Biochemist: The target is the high affinity nerve growth factor receptor from Araneoidea spiders, possibly just one domain of it. The site is a largely helical surface, and the starting design is a three-helix minibinder.

Target: MLPIRWMAPESITYGKFSLESDVWAYGVVLWEIFTLGKQPYYGHSNDEVVKLILQGILLSPPENSPPFICALMAGCWKTEVKDRFTFPEVYDMISPHIPDSRLVATPSQEDSDLRMDNENYLLPTGVTVLT

Starting binder: SRSRRRRTRRRLRSVAFFLLGVSEARKLAASLLSEAGEPPPLEKVLRVIRKVAAEYADFKIDLLRRDGDGEGVRFVERLARRFEARR

Structural biologist: The site combines nonpolar target residues such as Trp6, Phe17, Tyr26 and Phe87 with the acidic Asp22 and Glu32. Every structure and effect on binding here is computed from a prediction of the interface, not measured. Each trial mutates the best binder so far, the incumbent.

Biochemist: The first trial pairs Arg26→Lys with Lys60→Leu. Arg26 lies against target Trp6 and forms a salt bridge with Glu32; Lys60 touches target Leu19 and pairs with Asp22. If built, would this variant beat the incumbent?

Structural biologist: Probably not; it is predicted to fall far short. No reliable pose emerges, so the new contacts are unknown. Leucine cannot form a salt bridge and lysine lacks arginine's flat, stackable tip, so either could be responsible.

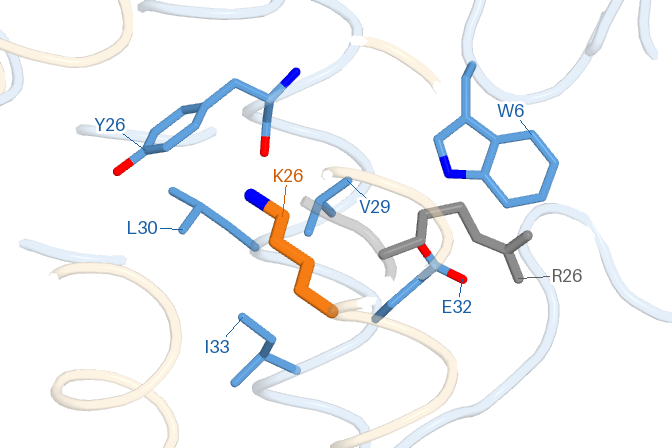
Arg26→Lys on the earlier pose near target Trp6 and Glu32, with the old side chain gray, the new one orange and target residues blue. The close-ups each come from a single predicted structure, whose polar contacts are dashed; only those that persist from model to model count as bonds in the text.

Biochemist: What about Arg47→Tyr, in the second helix, where the arginine rests on target Ile98? Worth it?

Structural biologist: Probably not; predicted binding falls sharply. The binder again has no dependable placement, and the contacts don't explain why.

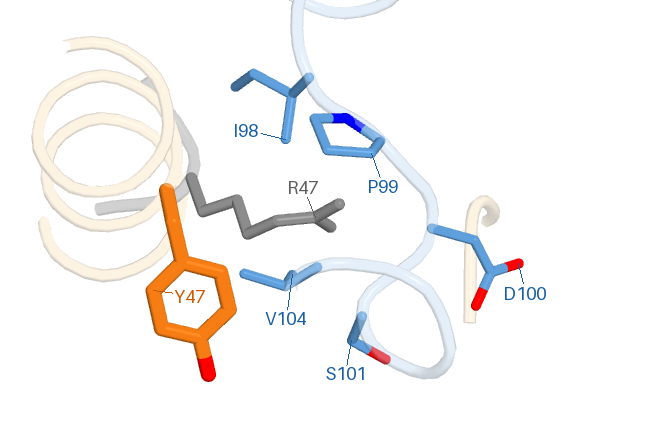
Arg47→Tyr near target Ile98 and Pro99.

Biochemist: Take Pro39→Arg with Ala57→Leu. Pro39 is a loop residue with no stable target contact, and Ala57 grazes target Phe87. Is this bad news for binding?

Structural biologist: No, the prediction is good news, and this becomes the incumbent. Leu57 sits against Phe87, while Arg39 finds no steady partner. The binder shifts, bringing its Leu79 onto target Pro88 and losing some first-helix contacts. Leucine's longer nonpolar reach plausibly helps, though neither mutation is tried alone.

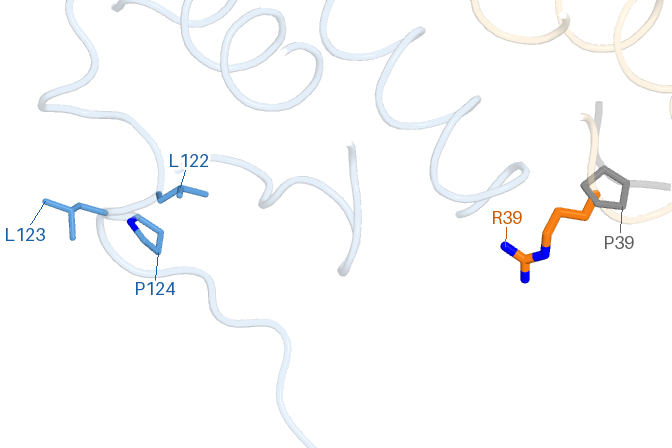
Pro39→Arg with target Leu122, Leu123 and Pro124.

Biochemist: Should Arg47→Phe with Ala53→Leu go into affinity maturation? Arg47 touches target Ile98, and Ala53, also in the second helix, meets target Tyr26.

Structural biologist: No; they are predicted to undermine binding. Phe47 only brushes target Ile98 and Ser101. Leu53 reaches Phe87 as well as Tyr26, but the pose moves and binder Leu46 loses target His97. The extra bulk at either position may displace the helix.

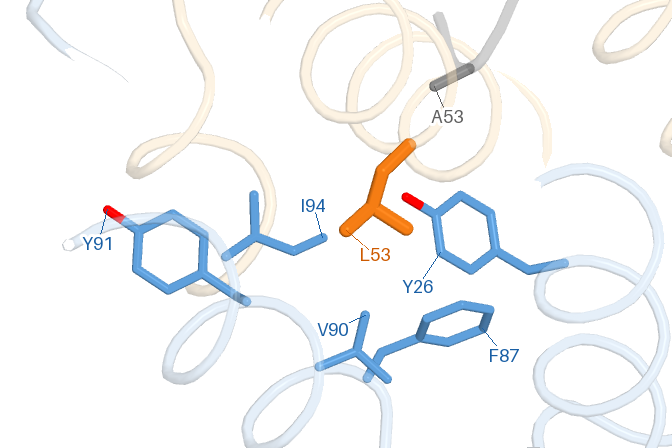
Ala53→Leu near target Tyr26 and Phe87.

Biochemist: Would Arg11→Glu with Phe83→Thr strengthen the grip? Arg11 skims target Tyr14 and Gly15, while Phe83, in the third helix, lies on target Phe87 and Tyr91.

Structural biologist: No, predicted binding stays roughly level, so the incumbent stands. Glu11 has no lasting contact, and Thr83 meets target Pro88 and Tyr91. The shifted binder regains first-helix packing on target Val29 and Leu36, perhaps offsetting the missing ring.

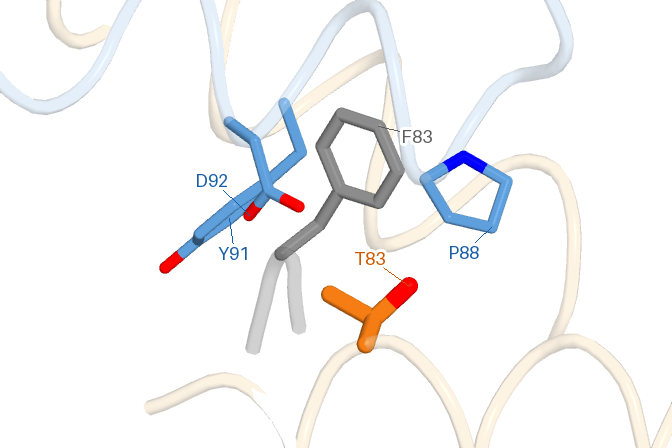
Phe83→Thr near target Pro88 and Tyr91, with the old binder laid onto the new pose.

Biochemist: Now Phe18→Trp with Leu19→Val, in the first helix. Phe18 nestles among target Pro3, Trp6, Met7, Phe17 and Ala25, and binder Leu19 touches Pro3. Gain, loss or wash?

Structural biologist: A predicted wash, so neither is kept. Trp18 retains those partners and adds target Asp22, while Val19 still meets Pro3. The pocket seems to accept a larger ring with no evident reward.

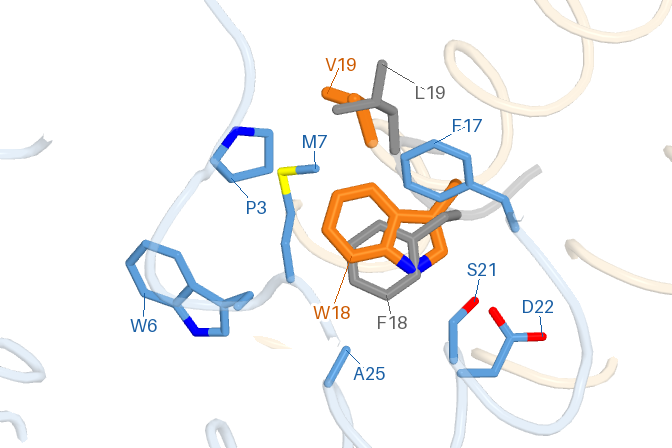
Phe18→Trp and Leu19→Val near target Pro3, Trp6, Met7 and Phe17.

Biochemist: Ser14 touches target Phe17, and Arg86, at the binder's tail, grazes target Tyr91 and Asp100. Would a variant with Ser14→Leu and Arg86→Val outdo the incumbent?

Structural biologist: Probably not; it is expected to fall short. The pose changes, Leu14 trades Phe17 for target Tyr121, and Val86 merely skims target Arg102. Neither seems to settle into the main site, but their effects can't be separated.

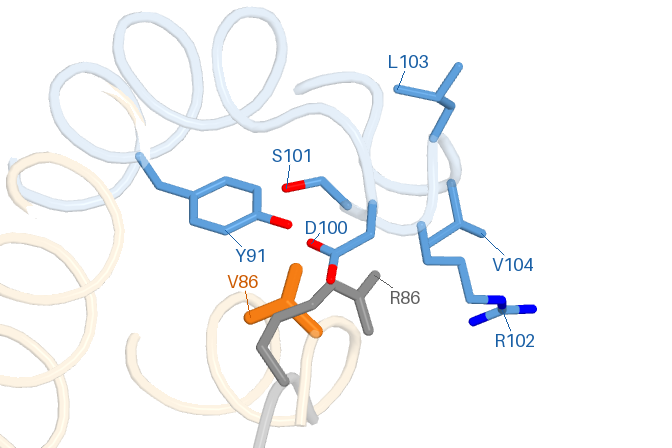
Arg86→Val near target Tyr91, Asp100 and Arg102.

Biochemist: Consider Val15→Arg with Phe18→Leu. Val15 leans on target Phe17, beside the pocket Phe18 fills. Worth making?

Structural biologist: Probably not; a large loss is predicted. In a shifted pose, Arg15 meets target Leu2, and Leu18 keeps only target Pro3. Leucine probably underfills a pocket suited to a ring, although the new charge may also hurt.

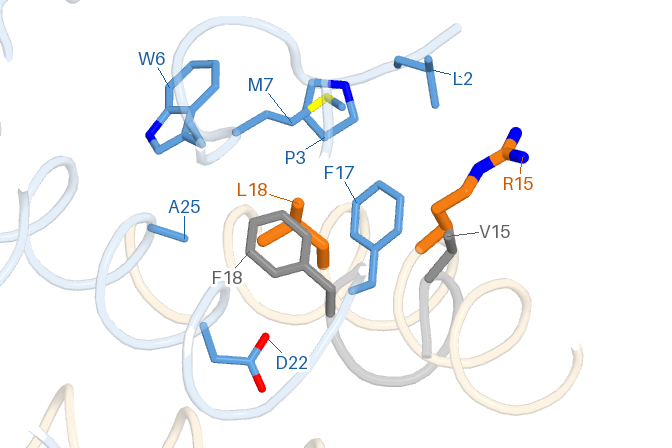
Phe18→Leu and Val15→Arg near target Leu2, Pro3, Trp6 and Phe17.

Biochemist: Does Leu20→Arg with Lys60→His spell trouble? Leu20 has no regular target partner, and Lys60 forms a salt bridge with target Asp22.

Structural biologist: No, binding is predicted to improve, and both enter the incumbent. Arg20 also lacks a partner, while His60 lies against target Ser18 and Leu19. Binder Ser14 regains a hydrogen bond to target Phe17's backbone, and Tyr56 loses one to Asp22. A compact polar ring may suit this edge, though Arg20 could contribute indirectly.

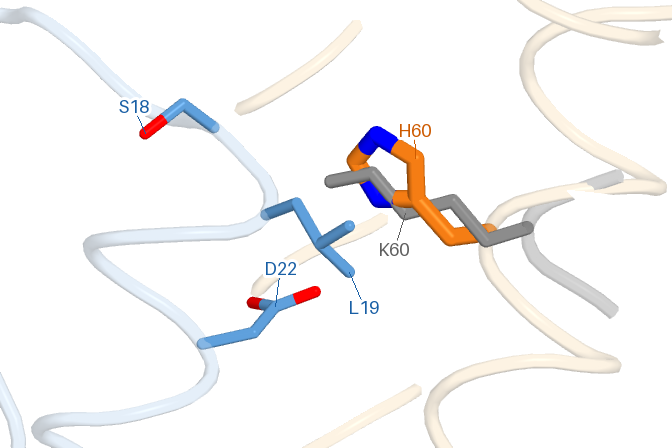
Lys60→His near target Ser18, Leu19 and Asp22.

Biochemist: Arg86 now rests on target Tyr91 and pairs with Asp92. Does Arg86→Leu belong in a maturation round?

Structural biologist: Yes; it boosts predicted binding and is carried forward. Leu86 nests among target Tyr91, Ile94, Ser95 and Ile98. As the binder resettles, its Ala53 reaches target Phe87 and Ser14 loses that hydrogen bond. Covering this mostly nonpolar patch apparently outweighs an exposed salt bridge.

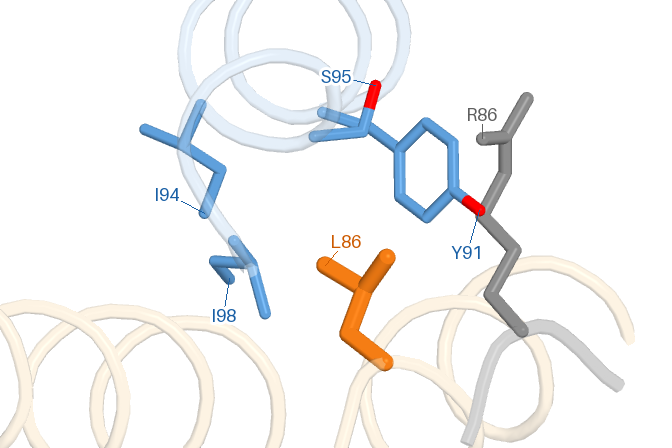
Arg86→Leu near target Tyr91, Ile94, Ser95 and Ile98, with the old binder laid onto the new pose.

Biochemist: Would His60→Lys with Leu86→Ser tighten the hold? His60 touches target Ser18 and Leu19 and now hydrogen-bonds to Asp22; Leu86 covers the patch you just described.

Structural biologist: No, the modelled grip weakens greatly. Lys60 restores the Asp22 salt bridge, but Ser86 makes no steady contact, and the pose shifts. Small, polar serine probably leaves the patch bare, and losing histidine may add to the cost.

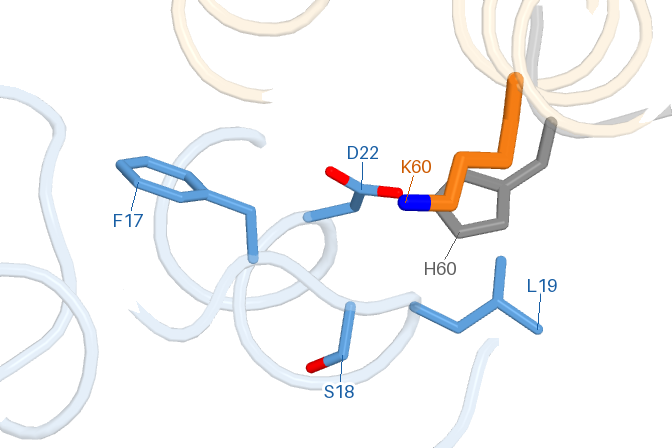
His60→Lys near target Ser18, Leu19 and Asp22.

Biochemist: Next is Arg26→Glu with Ala53→Gly. Arg26 still engages target Trp6 and Glu32, and Ala53 sits against target Tyr26 and Phe87. Up, down or level?

Structural biologist: Far down, by prediction. Glu26 hydrogen-bonds to Trp6 but puts a negative charge beside Glu32, and Gly53 hardly reaches either ring. Repulsion, lost packing and glycine's tendency to loosen helices could all contribute.

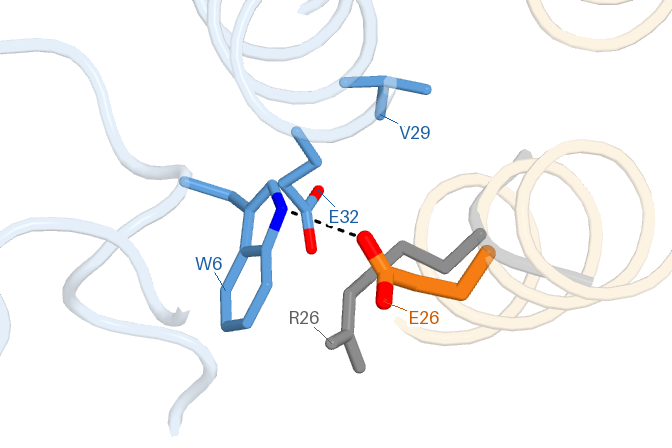
Arg26→Glu near target Trp6 and Glu32, with the old binder laid onto the new pose.

Biochemist: In the second helix, Val52 touches target Tyr26, and Tyr56 lies against target Asp22, Ala25, Tyr26 and Phe87. Would Val52→Ile with Tyr56→Phe beat the incumbent?

Structural biologist: Most likely, yes; the predicted gain makes it the new incumbent. Both keep the same partners, so the contacts don't explain it. Isoleucine may fit more snugly, or dropping the hydroxyl may spare the cost of burying a polar group.

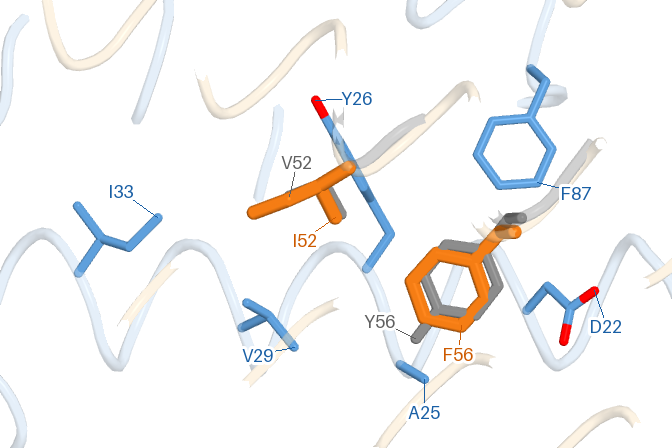
Tyr56→Phe and Val52→Ile near target Asp22, Tyr26 and Phe87, with the old binder laid onto the new pose.

Biochemist: Arg81, in the third helix, has no stable target contact. Is Arg81→Asp worthwhile?

Structural biologist: Not for binding; no change is expected, and the incumbent stays. Asp81 is equally unengaged, which probably explains why reversing the charge matters so little.

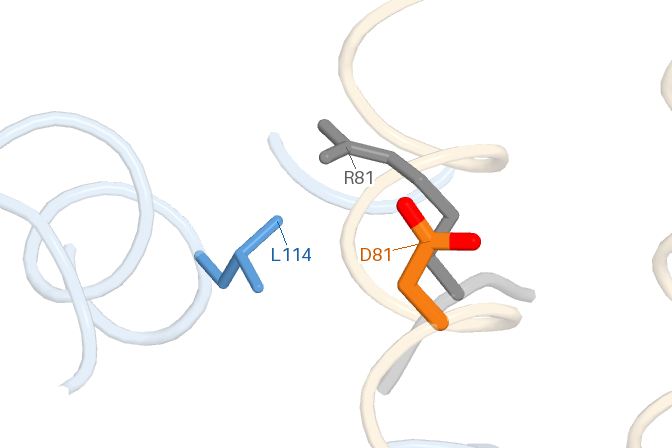
Arg81→Asp with target Leu114.

Biochemist: And Ala53→Phe, where the alanine meets target Tyr26 and Phe87? Bad news?

Structural biologist: Yes, predicted binding drops. Phe53 adds target Val90 and Tyr91, but the binder shifts: its Phe83 loses Val90, and Leu86 loses target Ser95 and Ile98. The ring seems to act as a wedge, gaining contacts at its neighbors' expense.

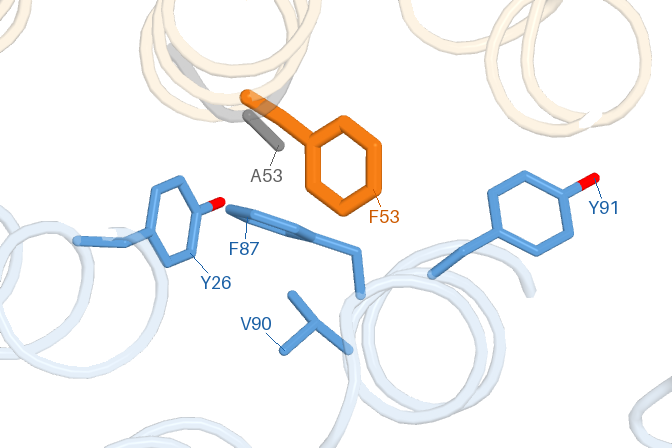
Ala53→Phe near target Tyr26, Phe87, Val90 and Tyr91.

Biochemist: Should Leu79→Gln with Arg81→Asp go forward for maturation? Leu79 lies on target Phe87 and Pro88, while Arg81 has no steady partner.

Structural biologist: No; the pair appears to weaken modelled binding. Gln79 keeps Pro88 but loses Phe87, and Asp81 stays unengaged. Since Arg81→Asp alone is neutral, the likely cause is glutamine, whose polar amide is a poor match for this nonpolar spot.

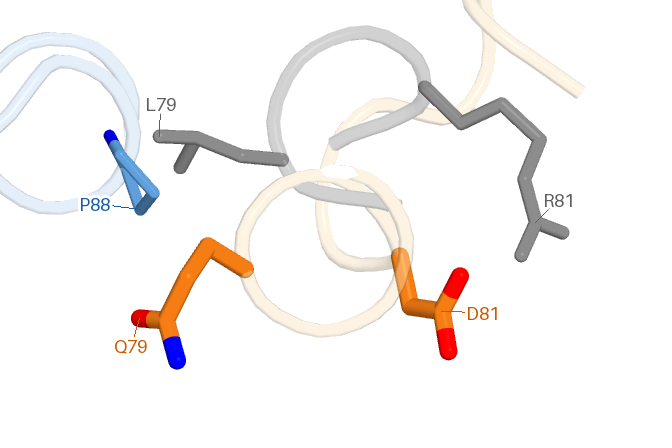
Leu79→Gln near target Pro88, with the old binder laid onto the new pose.

Biochemist: Would Arg39→Trp with Leu86→Val give a firmer grip? Arg39 now touches target Leu36, and Leu86 spans target Tyr91, Ile94, Ser95 and Ile98.

Structural biologist: No, the predicted grip loosens. Trp39 still meets Leu36, but Val86 retains only Tyr91. Valine is probably too short to span the patch, though the tryptophan may share the blame.

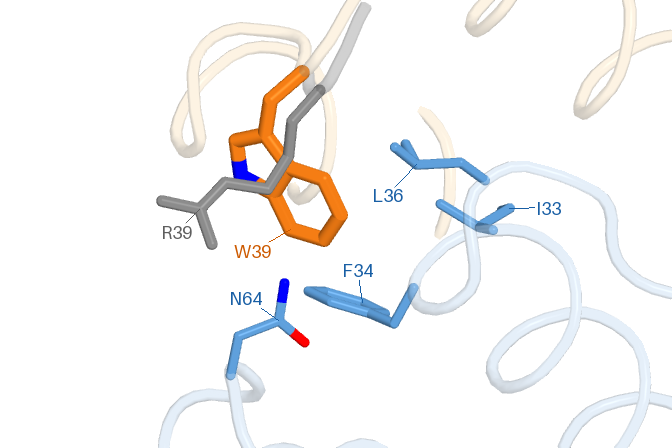
Arg39→Trp near target Phe34 and Leu36.

Biochemist: Which design comes out best overall?

Structural biologist: The one carrying Leu20→Arg, Pro39→Arg, Val52→Ile, Tyr56→Phe, Ala57→Leu, Lys60→His and Arg86→Leu. It is predicted to bind far better than the start, with a confidently modelled interface.

Final binder: SRSRRRRTRRRLRSVAFFLRGVSEARKLAASLLSEAGERPPLEKVLRVIRKIAAEFLDFHIDLLRRDGDGEGVRFVERLARRFEALR

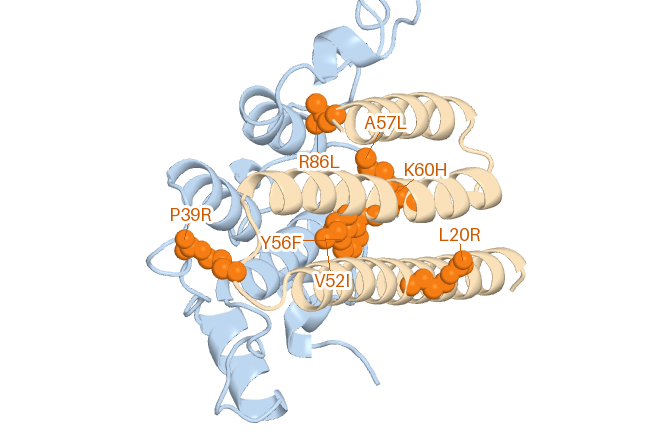
The final complex, with the target pale blue, the binder pale orange and side chains that differ from the start as orange spheres.

Biochemist: So what does this target want from a binder?

Structural biologist: The predictions favor nonpolar side chains sized to fit. Binder position 18 suits an aromatic ring in the pocket by target Pro3 and Phe17. Binder Ile52, Phe56, Leu57 and Leu79 cover target Tyr26 and Phe87, with alanine preferred at 53 and leucine at 86, over target Tyr91 and Ile94. Binder Leu42, Leu46 and Ile49 also line the interface, but go untested.

At the polar edges, they favor binder Arg26 opposite target Glu32 and His60 near target Asp22. They argue against aromatics at 47, bulk or glycine at 53, an acid at 26, a polar residue at 79, and shorter side chains at 18 or 86. Many of these preferences rest on paired mutations; the clearest predictions are for leucine at 86 and against phenylalanine at 53 or tyrosine at 47.